Researcher: The site on this bacterial AMMECR1 domain-containing protein mixes nonpolar side chains with charged ones. How does a binder cover the first kind without leaving the second short of water or partners?

The target is: MSAGHPTVQIARETLERFYNDGVIHVPDIALPPDLPARAGAFVSLHKRDTDELRGCVGTVEPTQATLAEEIAMNALAAALRDPRFVPVHPSELPNLRIKVDVLSPPERVASLDDLDPRRYGVIVQQGLLRGLLLPDLPGVDDVETQVAIAMQKAGIRPGTPVDLYRFEVLRFSE

The starting minibinder is: NEEELEFVSAKKFRFEGQVKVLVKFKDKEGRKYWFIIPASNENATDEELIEKFKHIKKKEGEYDKLKLKN

Modelled complex:
Amino acid sequence: MSAGHPTVQIARETLERFYNDGVIHVPDIALPPDLPARAGAFVSLHKRDTDELRGCVGTVEPTQATLAEEIAMNALAAALRDPRFVPVHPSELPNLRIKVDVLSPPERVASLDDLDPRRYGVIVQQGLLRGLLLPDLPGVDDVETQVAIAMQKAGIRPGTPVDLYRFEVLRFSE
Amino acid sequence: NEEELEFVSAKKFRFEGQVKVLVKFKDKEGRKYWFIIPASNENATDEELIEKFKHIKKKEGEYDKLKLKN
Repeated sequence: MSAGHPTVQIARETLERFYNDGVIHVPDIALPPDLPARAGAFVSLHKRDTDELRGCVGTVEPTQATLAEEIAMNALAAALRDPRFVPVHPSELPNLRIKVDVLSPPERVASLDDLDPRRYGVIVQQGLLRGLLLPDLPGVDDVETQVAIAMQKAGIRPGTPVDLYRFEVLRFSE
Repeated sequence: NEEELEFVSAKKFRFEGQVKVLVKFKDKEGRKYWFIIPASNENATDEELIEKFKHIKKKEGEYDKLKLKN
């Protein structure tokens, strides 16, 4: 019996079922009632020995009917479709640590004073260009760094006025 | 009629295995501008970075040239 939180259990069992049997099957694991029925979620994979990032994919707003489905689909995407990395090989899976971030609905903020790179993730938006950075990331120690990275990821030119949003995550790790 | 930006700071940091530089400026009205560029020399001191960026002018295209060179 796994001792992990149900969110990371869903992610791991989805990956295990896919790599063992070639099927996409969302485990029938009940999520705690204090989690939202639907939410954006990020699934992160790190190598257990080095803590090096191996894949991270997620959604800002819910795209699936349930949070469990959101986590399952993003687990598969983190393993198979993160363009920074080649797809995860089945032999790697036991040596990966899974983390799941469940996102609160983003809220618009008026200024940098309402941000905190350890507590809040940030979304920057200019027209159709949208960039996101999760909270509490290594090397991201101030608000300007957090915003600049999010803008660069979105392709927003420096000096362009942007709309700012913040969100919190509930973070669960194996 | 070019408006010069006043240099405020340059700071190295590491993100996702890459060394980058956060550069900050302000205009005459005190509006703040900042951006990140890759560090072409991971061993550059803060003083060397400050000297490199002190004379950036606020005009179209200047950021793009800087990004390509650093």

Modeller: Every structure and change in binding here is computed, with no measurement to confirm it. Initially, binder Phe13, Phe15 and Ile36 gather around target Ile149, while binder Leu22, Lys24 and Trp34 lie against target Glu144. Salt bridges include binder Lys11 to target Asp142 and binder Glu16 to target Arg84. From here on, residues are the binder's unless marked as the target's.

Researcher: What do Glu3Val and Phe35Tyr do?

Modeller: They are expected to enhance affinity greatly, and this mutant becomes the incumbent, the design to build on. Position 3, in the first strand, has no steady target contact either way. In the third strand, Tyr35 rests on target Pro158 as phenylalanine did. Nearby, Arg31, Tyr33 and Trp34 gain contacts with target Gly159, Pro158 and Val147 respectively, although Trp34 loses its hydrogen bond to the backbone of target Glu144. That strand may sit more snugly, but neither mutation can be credited alone.

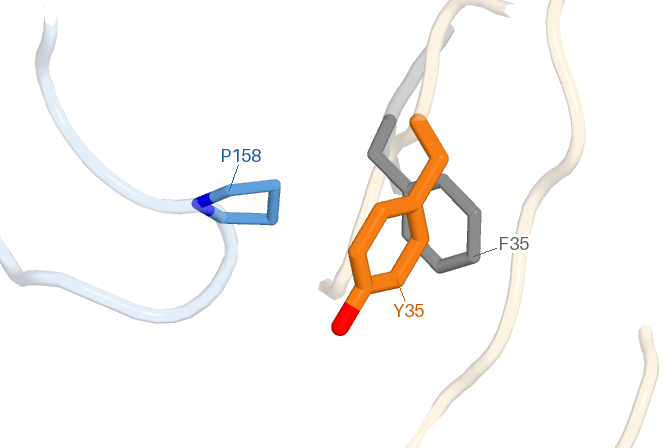
Phe35Tyr beside target Pro158, with the old side chain gray, the new one orange and the target's residues blue. The close-ups each come from a single predicted structure, whose polar contacts are dashed; the text goes by what most predictions agree on, which may be fewer bonds.

Researcher: And adding Arg14Phe and Tyr33Leu?

Modeller: Predicted binding is much weaker. Position 14, in the first strand, only grazes target Pro138 and Gly139 with either side chain. Tyr33 covers target Pro158 and Gly159, whereas leucine reaches only the glycine, and Arg31 and Trp34 also lose contacts. A flat aromatic ring may suit this loop better.

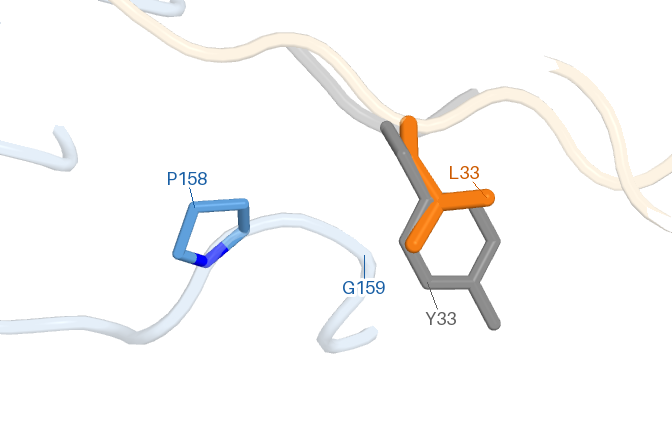
Tyr33Leu with target Pro158 and Gly159.

Researcher: What about Lys24Asn with Tyr35Phe?

Modeller: That mutant ranks far worse and cannot be placed reliably on the target. In the incumbent, second-strand Lys24 lies against target Glu144, and Tyr35 against target Pro158. Asparagine gives up length and positive charge beside an acid, which may matter, but the reversion at 35 could also contribute.

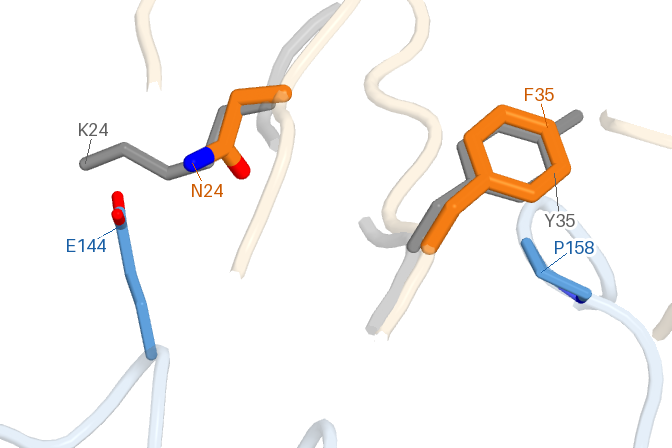
Lys24Asn and Tyr35Phe with target Glu144 and Pro158.

Researcher: How do Glu16Asp and Leu22Thr fare?

Modeller: Computed binding goes down sharply, leaving no trustworthy arrangement to inspect. The shorter aspartate might struggle to reach target Arg84 from its loop, while threonine offers less nonpolar surface where second-strand Leu22 meets target Glu144.

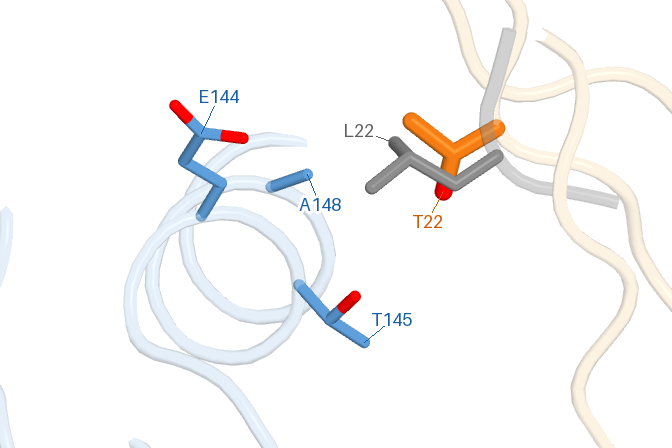
Leu22Thr with target Glu144, Thr145 and Ala148.

Researcher: What happens with Glu2Leu and Lys57Leu?

Modeller: The mutant comes out far behind in the prediction. Neither loop position 2 nor helix position 57 steadily touches the target, before or after. Yet the binder shifts: Lys20 gains a hydrogen bond to target Gln152, while Arg31, Tyr33 and Trp34 lose the contacts they gained earlier. Local contacts don't explain why it moves.

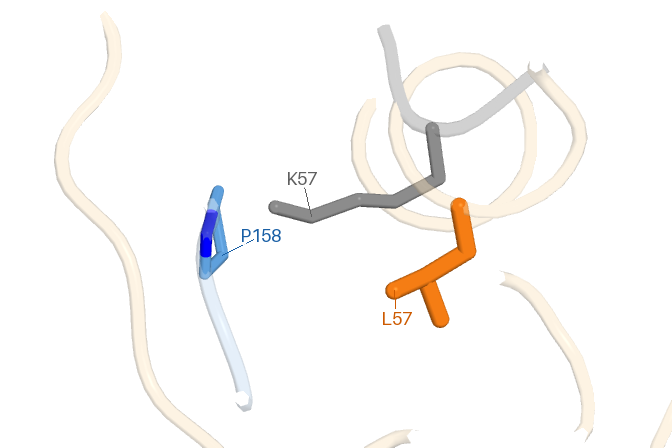
Lys57Leu with target Pro158, the old binder laid onto the new pose.

Researcher: And Lys20Glu with Leu22Ile?

Modeller: They are expected to reduce affinity greatly, and the new contacts are uncertain. In the incumbent's second strand, Lys20 brushes target Gln152 and Leu22 meets target Glu144. Isoleucine stays nonpolar but branches nearer the backbone, so the cause could be its shape, the charge reversal at 20, or both.

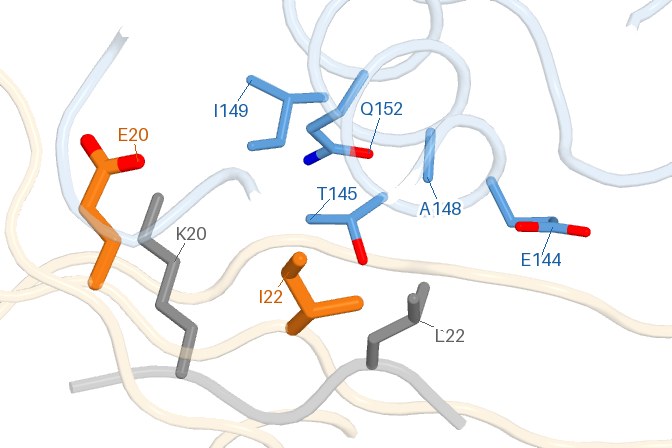
Leu22Ile and Lys20Glu with target Glu144, Thr145, Ala148, Ile149 and Gln152.

Researcher: What of Tyr33Met and Glu62Leu?

Modeller: This mutant ranks far below the incumbent. Methionine keeps the contact with target Gly159 but loses target Pro158. In a binder loop, Glu62 forms a salt bridge with target Arg157 that leucine cannot make. Either loss could contribute.

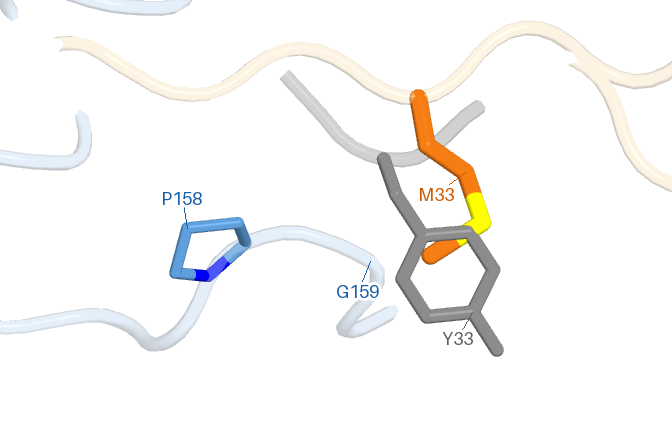
Tyr33Met beside target Pro158 and Gly159.

Researcher: How does Leu22Thr do alongside Ile36Ala?

Modeller: Predicted binding is far weaker, and no convincing complex emerges. Third-strand Ile36 spans target Ala148, Ile149 and Gln152 in the incumbent, and Leu22 meets target Glu144 on the same helix. Shrinking both probably leaves that helix poorly covered.

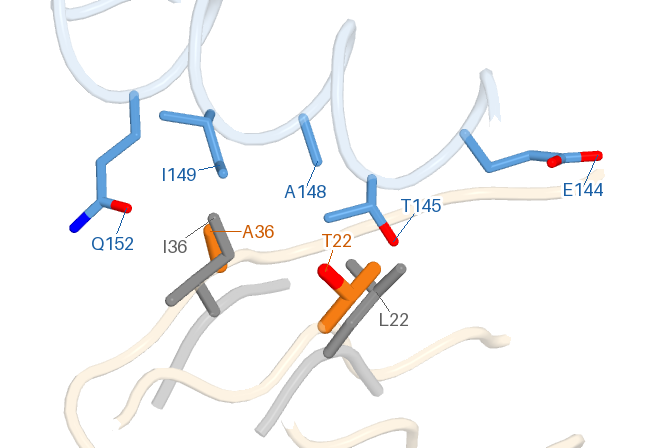
Ile36Ala and Leu22Thr with target Glu144, Thr145, Ala148, Ile149 and Gln152.

Researcher: And Leu22Arg with Tyr33Pro?

Modeller: Computed binding falls steeply, and the binder's position is unresolved. Arginine puts a long, charged chain where leucine fits against target Glu144. Proline removes the aromatic ring lying on target Pro158 and Gly159 and, lacking a backbone amide hydrogen, may disturb the strand.

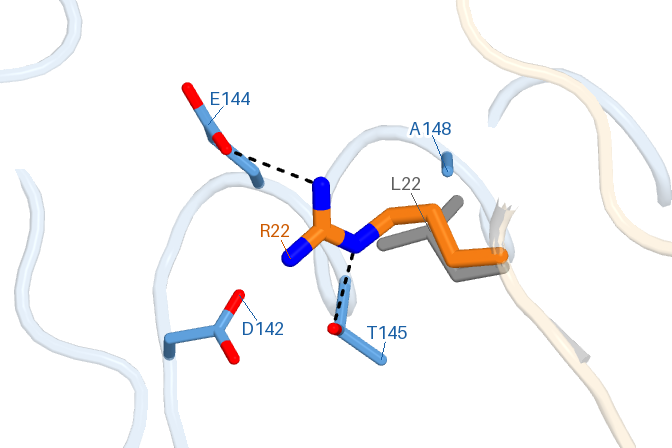
Leu22Arg with target Asp142, Glu144, Thr145 and Ala148.

Researcher: What do Val23Leu and His55Asp do?

Modeller: This mutant comes out ahead in the prediction and becomes the incumbent, keeping Glu3Val and Phe35Tyr. Neither position 23 in the second strand nor 55 in the helix has a steady target contact, before or after, and Phe15 loses its contact with target Leu137. The interface doesn't explain the gain; an effect within the binder's fold is possible.

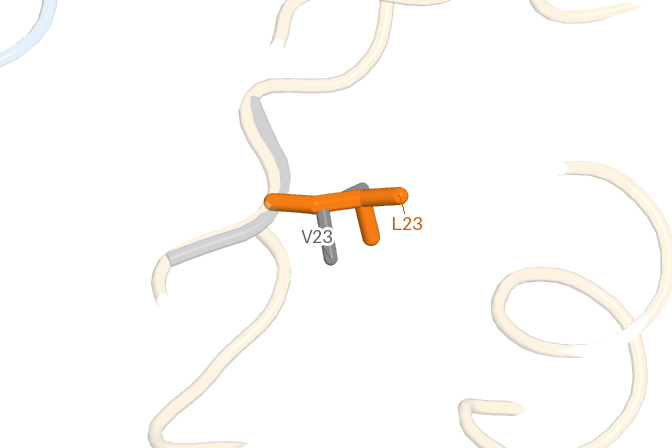
Val23Leu, with no target residue close enough to draw.

Researcher: From there, what about Arg31Leu and Tyr33Lys?

Modeller: Predicted binding is much weaker. Leu31 settles against target Gly159, which arginine only skimmed, and Lys33 still reaches target Pro158 and Gly159. Phe15 regains target Leu137, but Trp34 loses target Val147 and Ala148. Simply touching the loop seems insufficient; the aromatic ring or the seating of Trp34 may matter more.

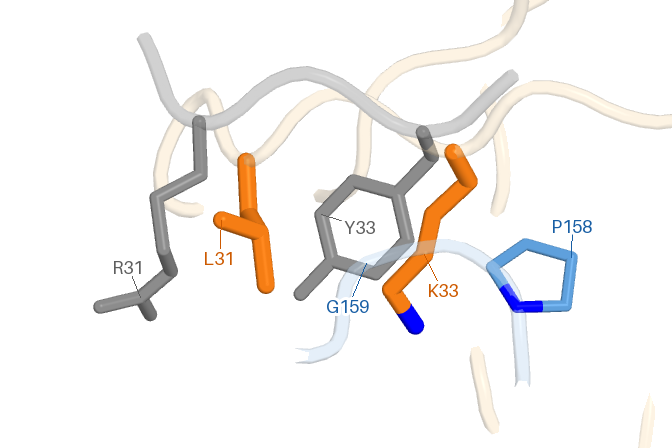
Tyr33Lys and Arg31Leu with target Pro158 and Gly159.

Researcher: How about Glu16Ile with Trp34Arg?

Modeller: A large drop in affinity is expected. Isoleucine trades the salt bridge to target Arg84 for glancing contact with that residue and target Leu53. Trp34 covers target Leu112, Glu144, Val147 and Ala148, whereas arginine keeps only the glutamate, which Lys24 no longer contacts. Arg34 does form a salt bridge there, but that apparently cannot repay the combined losses.

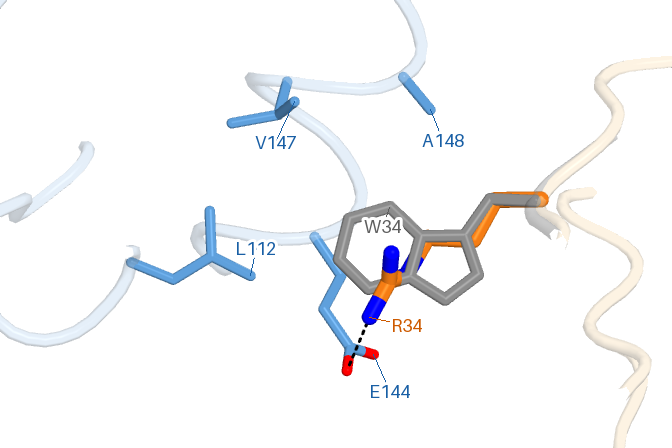
Trp34Arg with target Leu112, Glu144, Val147 and Ala148.

Researcher: And Glu16Lys with Lys24Gln?

Modeller: The mutant ranks far worse, with no dependable binding geometry. Lysine would put a positive charge where Glu16 pairs with target Arg84, and glutamine removes one beside target Glu144. Both plausibly spoil the charge match.

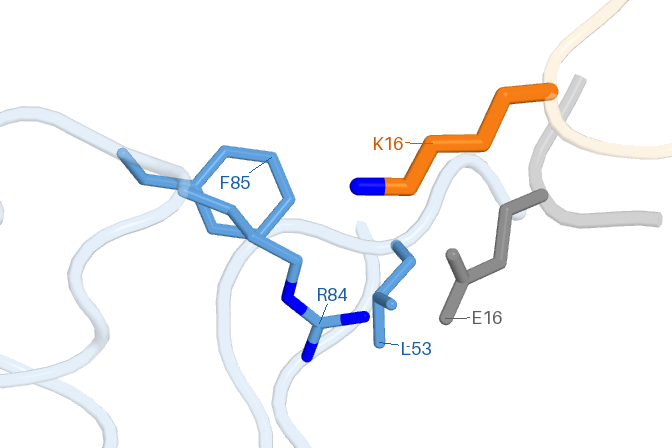
Glu16Lys with target Leu53, Arg84 and Phe85, the mutant laid onto the earlier design's pose.

Researcher: What comes of Phe15Tyr and Leu22Ala?

Modeller: Computed binding goes down greatly, and the new contacts cannot be assigned. First-strand Phe15 nestles among target Leu133, Val140 and Ile149, a nonpolar setting where burying a hydroxyl could be costly. Alanine would also lack leucine's reach toward target Glu144 and Thr145.

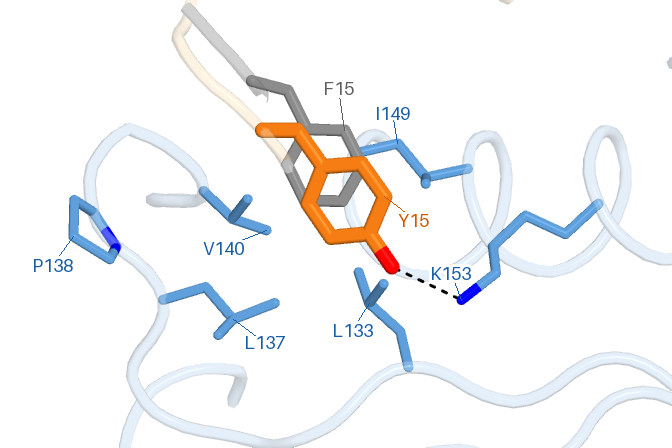
Phe15Tyr with target Leu133, Leu137, Pro138, Val140, Ile149 and Lys153.

Researcher: What about Arg14Asn and Leu22Pro?

Modeller: They leave the mutant far behind in the prediction, without a credible placement. Arg14 has only faint contact with target Pro138 and Gly139, while Leu22 rests on target Glu144 and Thr145. Proline within a strand is the likelier cause, though it isn't isolated.

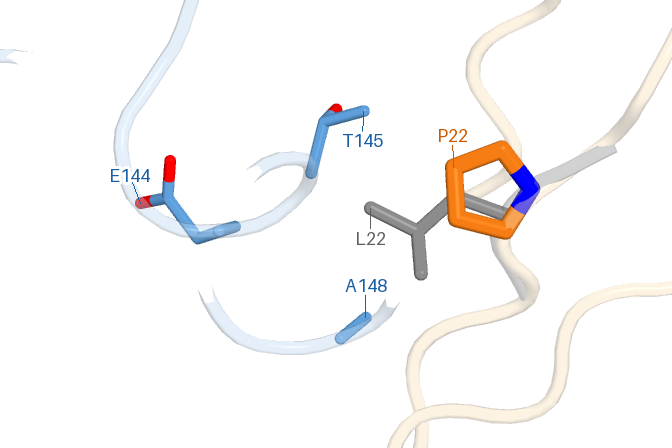
Leu22Pro with target Glu144, Thr145 and Ala148, the mutant laid onto the earlier design's pose.

Researcher: Which design ranks best overall?

Modeller: The one carrying Glu3Val, Val23Leu, Phe35Tyr and His55Asp. Its predicted binding is far stronger than the starting design's, and its interface is modelled with confidence.

Its sequence is: NEVELEFVSAKKFRFEGQVKVLLKFKDKEGRKYWYIIPASNENATDEELIEKFKDIKKKEGEYDKLKLKN

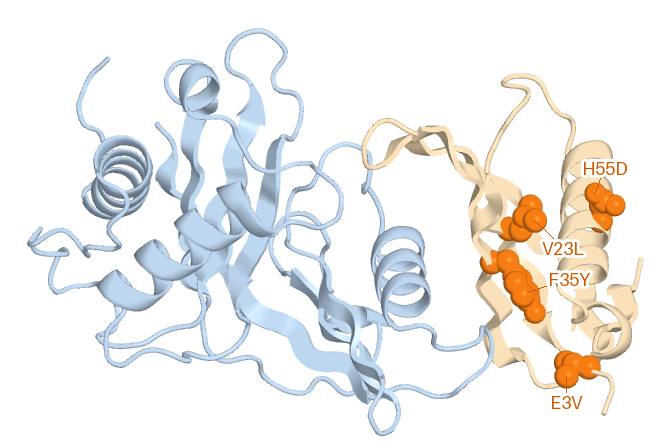
The whole final complex, with the target pale blue, the binder pale orange and side chains that differ from the start as orange spheres.

Researcher: So what does this target want from a binder?

Modeller: The predictions favor nonpolar coverage bordered by matching charges, although paired mutations make each position's role an inference. Aromatic Phe13 and Phe15 cover the patch around target Ile149, joined by branched Ile36, whose backbone hydrogen-bonds to target Gln152. Leu22 fits against target Glu144 and Thr145, and the broad ring of Trp34 reaches target Leu112, Val147 and Ala148. Tyr33 and Tyr35 lay their rings against target Pro158. For charge, the favored design has acidic Glu16 at target Arg84, and basic Lys11 and Lys24 at target Asp142 and Glu144.

The predictions argue against replacing Leu22, since every mutant that does so loses a reliable placement. They also disfavor removing the rings at 33 and 34, shrinking Ile36, adding polarity at 15, and disturbing the charged partners at 16 and 24.